The starting design is a 114-residue nanobody that sits against a bacterial DinB-like domain-containing protein, with its CDR3 loop making most of the contacts.

Target: MLKRPSSEEYNPYFTGYISLVPEGNVTEHIASQLQVTTDLLSSLTDNEAVYRYAPEKWSLKEVIGHVTDTERVMSYRLLRISRGDTTPLPGFDQDELMKGAQYHEWSVSDLLQDYAAVRRATLTLLRGIPEEAWLRTGTVSDRNCSARALAYIIAGHELHHLNVIREKYLPATV

Starting nanobody: QVQLVESGGGLVQVGGSLRLSCVVSGSTFSGKLVGWYRQAPGKRREMVADITAAGLKYYAGSVKGRFTISRDNAKKTSYLQMNNVKPEDTGVYYCRLFSWNSYWGQGTQVTVSS

A model of the two together, with the target as the first chain:
Amino acid sequence: MLKRPSSEEYNPYFTGYISLVPEGNVTEHIASQLQVTTDLLSSLTDNEAVYRYAPEKWSLKEVIGHVTDTERVMSYRLLRISRGDTTPLPGFDQDELMKGAQYHEWSVSDLLQDYAAVRRATLTLLRGIPEEAWLRTGTVSDRNCSARALAYIIAGHELHHLNVIREKYLPATV
Amino acid sequence: QVQLVESGGGLVQVGGSLRLSCVVSGSTFSGKLVGWYRQAPGKRREMVADITAAGLKYYAGSVKGRFTISRDNAKKTSYLQMNNVKPEDTGVYYCRLFSWNSYWGQGTQVTVSS
């Protein structure tokens, strides 16, 4: 069974995300989070979803899109590292990705469809990873990164943003 | 543009001390990880120390107990205090700012002499 990664398996920057992941099977957490996120957000109108809780913060639409973008990058890394590819992998600039995305022009329905499609692709990828492959380590932004750490980052990063959505965005929609 | 400017490098005697500084401009600072790396001639760049946004500190085994990383968020500055330096500490020291992507400084030379 997949175990929680040790601190040497990832950039310490990700500790705050990984620590949010509850005990148990991380792949089951990732699967169940699909329904949690969809249930939380499916009743939002497009007008409600353009809300920003401060001028410099992303809109709710942009937060949803950011979660999806990040999963695409993490699952790409997870694919390569779990397959033994040791090619050093770059980081990404989340603000530059957001500028190019124009998520404010998307409907909530389209954002959630994209989110769900990416999550379903992640889940089929995870299902095909043999047990020993989860321990494989690659290099991301000049730091060690294990395949299992990437799965924990996917789960924990979303949990972080779900907490932010509940605390900062959803109170304003009522 | 994000800029990281290291300073404080130079020549230091074995057993001596040196304090490096890294000043960040053109970016937010307080939510990001700051790292110090070093590169000796012919070697790969290696991690020396990290400090998270929360203030958690991590060190390479070769410097633990001798080096101290710190940060001052108001000044957008990180410090690397190098005590009891050894010849193997010689190299170019780079500051790194990290939040999903890395920004690097140009480096400052540290040379440990007997």

Numbering runs sequentially along each chain, with no antibody scheme. The binder's W100 reaches into a largely hydrophobic pocket lined by target residues including Y13, F14, Y17, M74 and F92. Binder residues L33, T52 and Y58 gather around target P12, while binder D50 forms a salt bridge with target R143.

Every structure and binding outcome here is computed rather than measured. Each candidate carries mutations in the nanobody and is compared with its parent, the best design so far.

Problem: Suppose we are deciding whether to order the candidate with Y to F at position 58 and W to F at position 100. Does it bind the target better or worse than the starting design?

Solution: Better, by prediction, and this becomes the parent. Position 58 still rests on target P12. F100 keeps much of the pocket packing and the backbone hydrogen bond to target F92, although hydrogen bonds to target Y13 and Q94 disappear. A plain aromatic ring apparently suffices here, but either mutation could supply the gain.

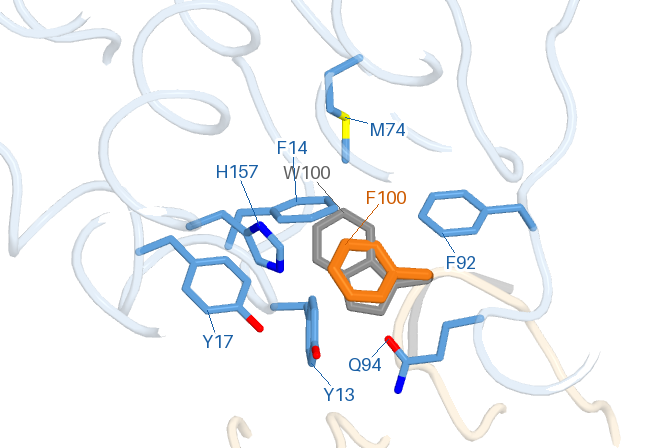
W to F at position 100 near target Y13, F14 and F92, with the old side chain gray, the new one orange and target residues blue. The close-ups each come from a single predicted structure, whose polar contacts are dashed; only those that persist from model to model count as bonds in the text.

Problem: Are T to A at position 52 and F to M at position 100 a gain or a loss?

Solution: A large predicted loss. The nanobody shifts to a different pose, with A52 off target P12 and M100 out of the pocket, only grazing target S43. Trimming one contact while replacing a rigid ring with a flexible chain may leave too little to hold it in place.

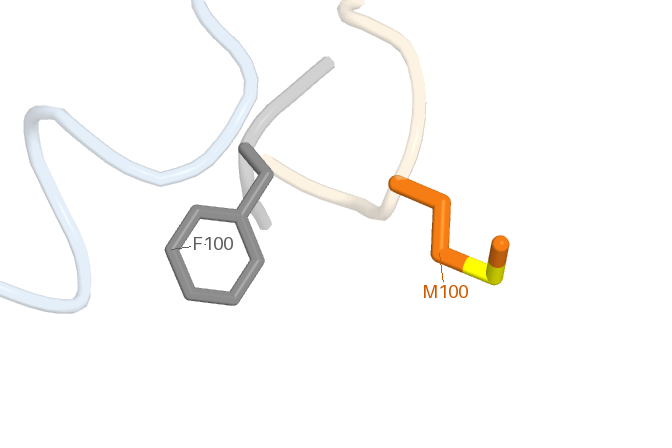
F to M at position 100, with no target residue near enough to draw.

Problem: Is the binder worse after T to N at position 52 and Y to W at position 103?

Solution: No, it is predicted to bind better, and both mutations carry forward. N52 stays against target P12 and adds a hydrogen bond to its backbone, whereas position 103 gives up its bond to target D93. The longer amide's reach is a plausible explanation, though it isn't tested alone.

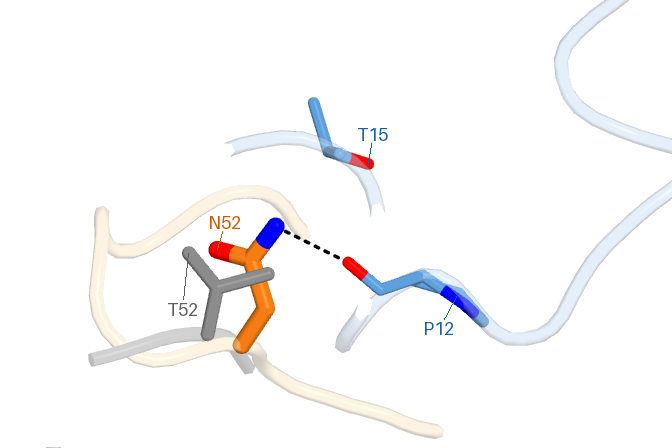
T to N at position 52, beside target P12 and T15.

Problem: Do D to Q at position 50 and F to H at position 58 reduce affinity?

Solution: Yes, predicted affinity falls. Both new residues touch target P12, but the salt bridge to target R143 becomes a neutral hydrogen bond. The lost charge pairing may be the cost, or the more polar ring beside the proline.

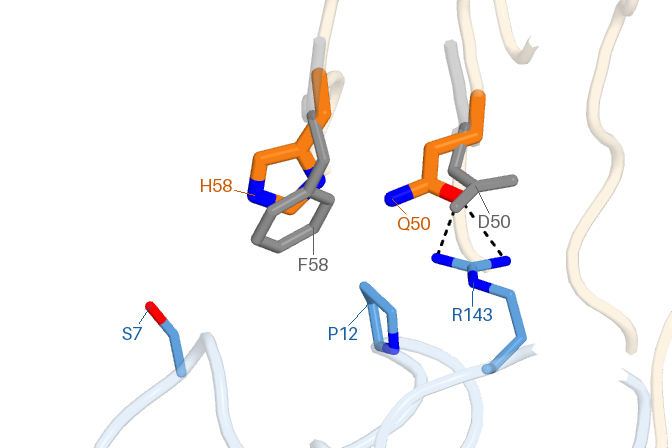
D to Q at position 50 and F to H at position 58, with target S7, P12 and R143.

Problem: Which tag fits L to H at position 33 plus F to H at position 98: better, worse or tie?

Solution: Worse, by a wide computed margin. In the parent, L33 covers target P12 and Y13, and F98 lies against target N11. The candidate has no reliable pose, so we can only infer that polar histidines are poor stand-ins for this greasy pair.

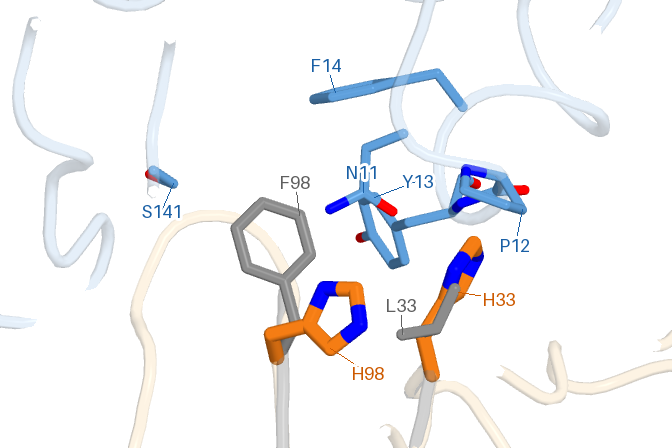
L to H at position 33 and F to H at position 98, with target N11, P12 and Y13.

Problem: With F to Y at position 58, does the nanobody bind better or worse than the parent?

Solution: Neither; predicted binding is about the same, so F58 stays. The tyrosine loses steady contact with target P12 at little apparent cost. This hints that the first candidate's gain owes more to position 100.

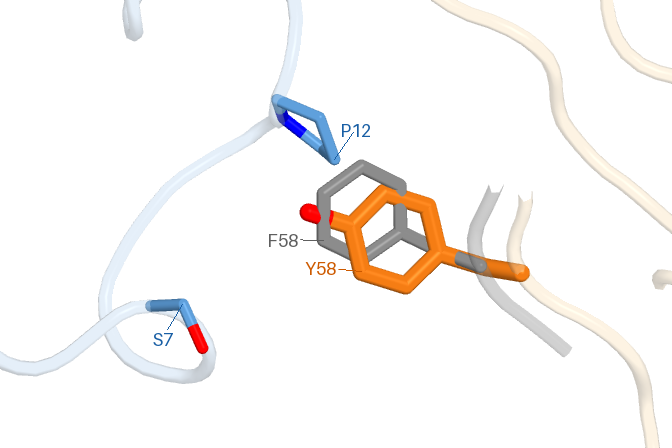
F to Y at position 58, near target S7 and P12.

Problem: Is F to L at both positions 98 and 100 a gain or a loss?

Solution: A heavy loss in the model. L98 still meets target N11, but L100 retains only target F14, F92 and Q94, losing Y13, Y17, T70, M74 and H157. The backbone hydrogen bond survives, which suggests that it cannot make up for an underfilled pocket.

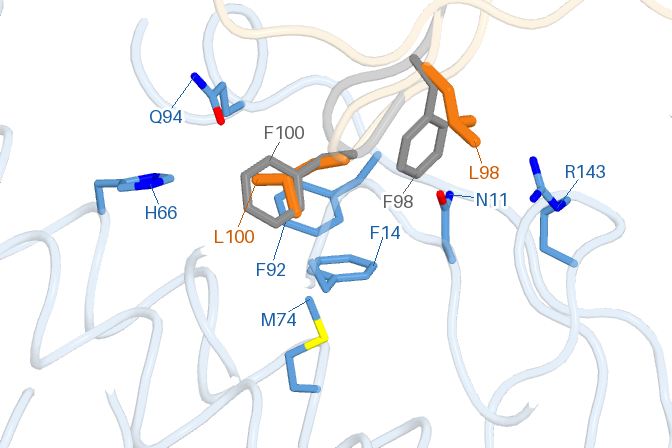
F to L at positions 98 and 100, with target N11, F14, F92 and Q94.

Problem: Is the binder worse after F to W at position 100 and N to H at position 101?

Solution: No, it is expected to bind about equally, and the parent stays. W100 regains hydrogen bonds to target Y13 and Q94, while H101 bonds to target D93 but lacks asparagine's backbone bond to target F92. These changes may offset one another.

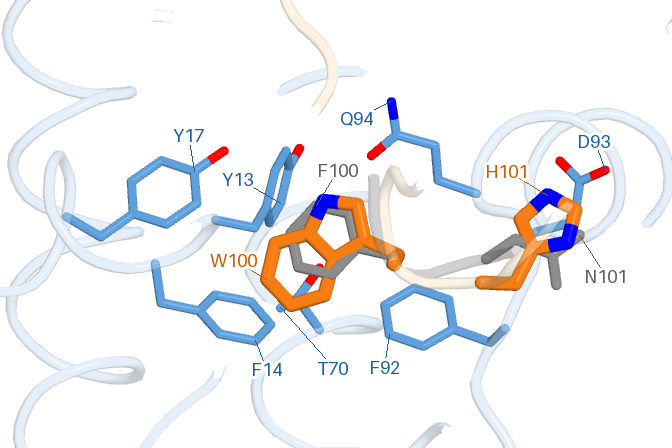
F to W at position 100 and N to H at position 101, with target Y13, F92, D93 and Q94.

Problem: Does R to Y at position 96 reduce affinity?

Solution: No, computed affinity is about level, and R96 is kept. A hydrogen bond to the backbone of target S141 gives way to one with target N11, seemingly an even trade.

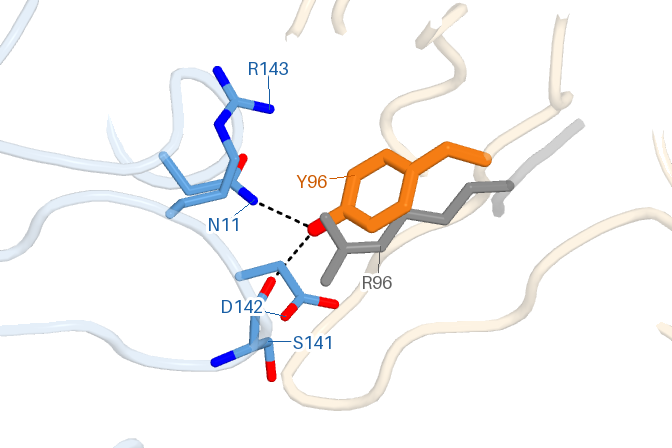
R to Y at position 96, with target N11, S141, D142 and R143.

Problem: Better, worse or tie for R to F at position 96 with F to H at position 98?

Solution: Far worse, by prediction, with no dependable pose. Phenylalanine's side chain cannot replace arginine's hydrogen bond to target S141. Still, tyrosine is tolerated at 96 and both candidates with H98 fare badly, so suspicion leans toward the histidine.

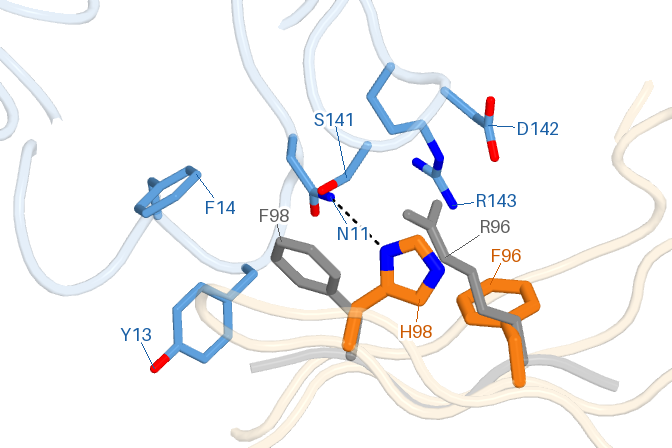
R to F at position 96 and F to H at position 98, with target N11, S141 and R143.

Problem: Say we are thinking of ordering the candidate with W to L at position 103. How does its binding compare with the parent's?

Solution: Much worse; predicted binding drops and the pose becomes uncertain. W103 has no steady contact with the target, so contacts don't explain this. Tryptophan is usual just after CDR3 in nanobodies and may support the loop from within.

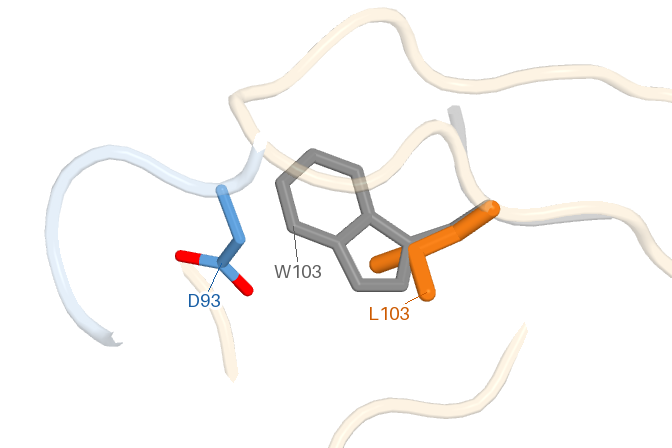
W to L at position 103, near target D93.

Problem: Is S to D at position 99 a gain or a loss?

Solution: A predicted gain, and D99 joins the parent. Both serine and aspartate lie against target Y13, so that contact doesn't reveal why. The carboxylate might steady CDR3 or improve the local balance of charge.

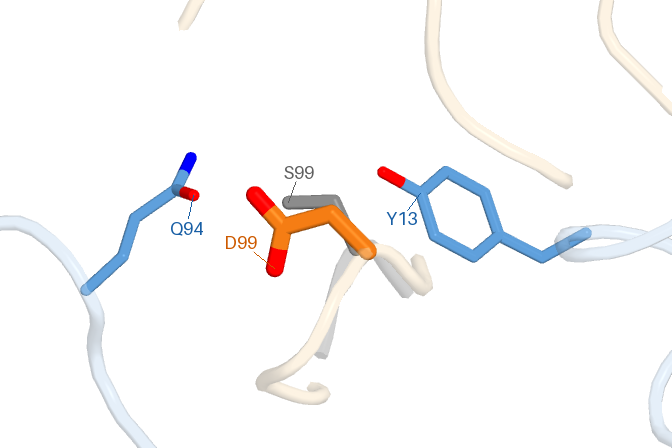
S to D at position 99, with target Y13 and Q94.

Problem: Is the binder worse after D to Y at position 99 and N to W at position 101?

Solution: Yes, modelled binding is far worse. The rings add packing on target Q94 and G91, but position 101 loses its hydrogen bonds to target F92 and D93. The parent's links from Y37 to target R143 and from R96 to target D142 also vanish. The extra bulk probably disturbs how the loop sits.

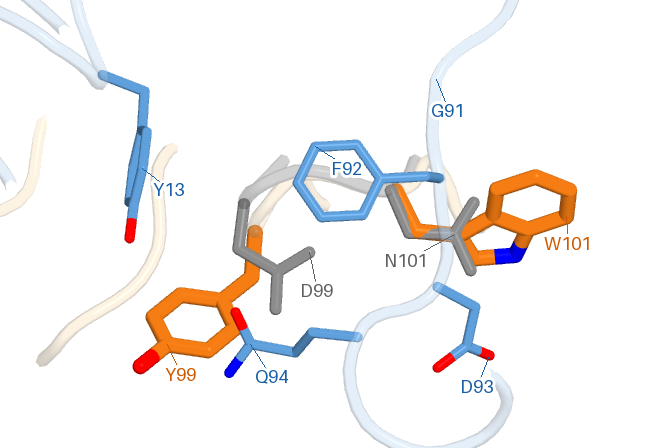
D to Y at position 99 and N to W at position 101, with target Y13, F92 and D93.

Problem: Do L to D at position 33 and D to Y at position 99 reduce affinity?

Solution: Yes, predicted affinity falls sharply, and no convincing pose emerges. A charge replaces the leucine covering target P12 and Y13, which is likely costly. However, Y99 appears in the previous loss too and may share the blame.

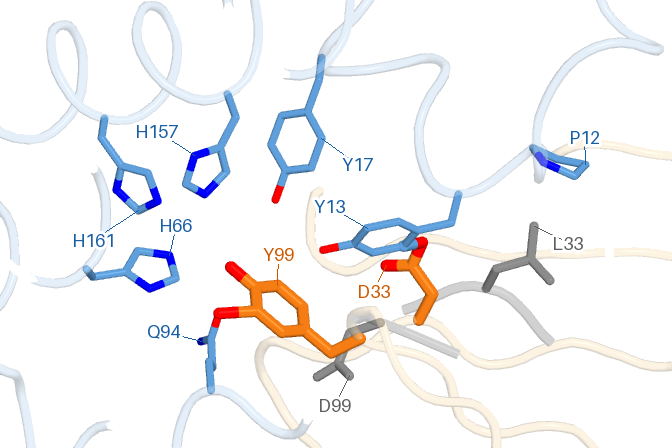
L to D at position 33 and D to Y at position 99, with target P12, Y13 and Q94.

Problem: Which tag suits F to V at position 100: better, worse or tie?

Solution: Worse, with a large predicted drop. F100 reaches target F14, Y17, H66, T70, M74, F92, Q94 and H157, whereas the valine candidate cannot be placed with confidence. This lone mutation shows that position 100 matters, presumably because a short, branched side chain cannot fill the pocket.

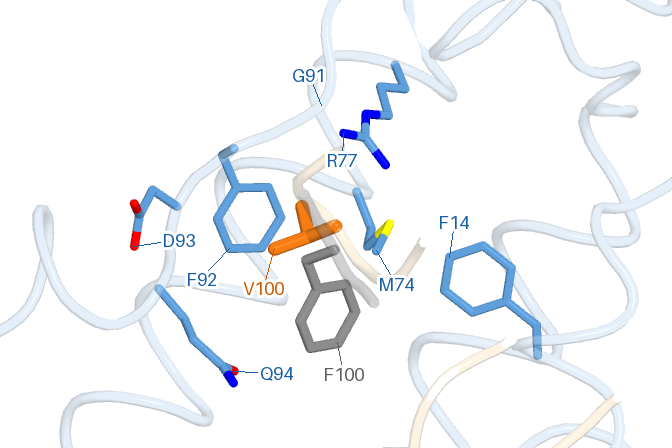
F to V at position 100, with target F14, M74, F92 and Q94.

Problem: Does the candidate with F to Q at position 98 and S to Q at position 102 hold the target better or worse than its parent does?

Solution: Worse; predicted binding drops. In this parent F98 leans on target R143, while Q98 hydrogen-bonds to target N11 instead. Q102 only brushes the surface. Binder R96 loses its salt bridge to target D142 and sits near target R143, where like charges may repel.

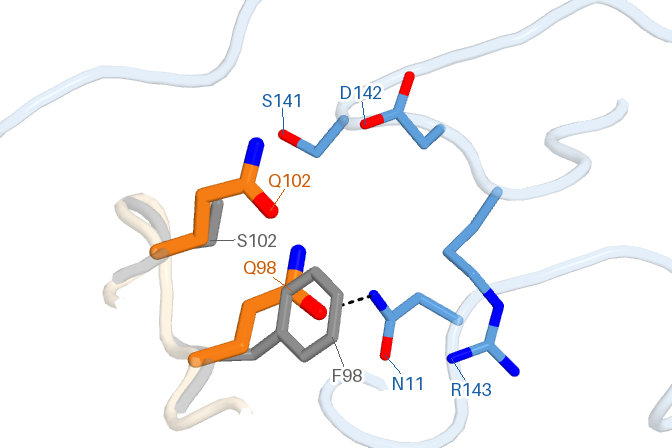
F to Q at position 98 and S to Q at position 102, with target N11, D142 and R143.

Problem: Are G to Q at position 31 and D to N at position 50 a gain or a loss?

Solution: A steep computed loss, without a trustworthy pose. G31 hardly meets target Y13, though replacing a glycine could strain CDR1. N50 keeps aspartate's shape but lacks the charge that pairs with target R143, echoing the earlier loss with Q50.

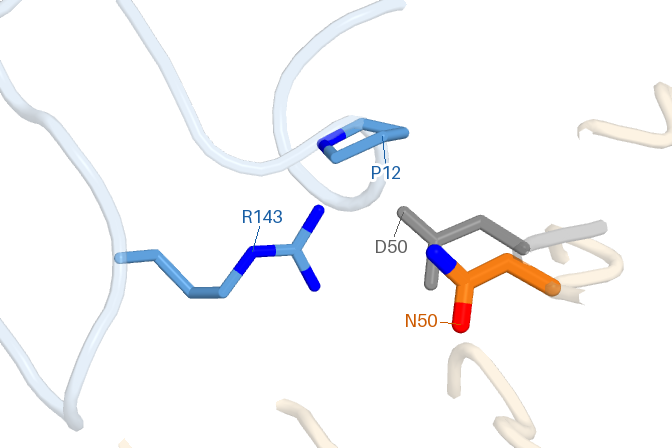
D to N at position 50, with target P12 and R143.

The best design overall is the parent that gains D99, and it is predicted to bind far better than the start, with a confidently modelled interface. It carries T to N at position 52, Y to F at position 58, S to D at position 99, W to F at position 100 and Y to W at position 103.

Final nanobody: QVQLVESGGGLVQVGGSLRLSCVVSGSTFSGKLVGWYRQAPGKRREMVADINAAGLKFYAGSVKGRFTISRDNAKKTSYLQMNNVKPEDTGVYYCRLFDFNSWWGQGTQVTVSS

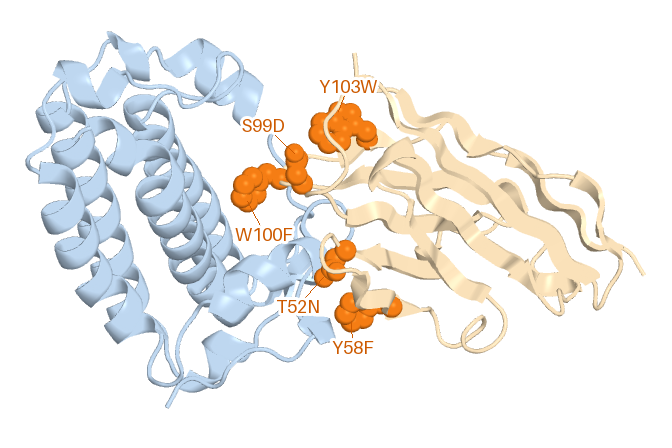
The final complex, with the target pale blue, the binder pale orange and side chains that differ from the start as orange spheres.

Against this target, the predictions favor an aromatic ring at binder position 100, filling the pocket around target F14, M74 and F92. Phenylalanine serves well and tryptophan also fits. They favor compact polar neighbors: aspartate at 99, and asparagine at 101 to hydrogen-bond with target F92 and D93. Around target P12, they favor hydrophobic L33 and hydrogen-bonding N52 on the binder, with either F or Y at 58. Target R143 appears best met by a negative charge at binder position 50 and phenylalanine at 98.

The clearest things to avoid are valine at 100 and leucine at 103, even though the latter position makes no steady target contact in the final design. Paired mutations also argue, less directly, against other nonaromatic residues at 100, neutralizing 50, making 33 or 98 polar, and crowding 99 and 101 with large rings.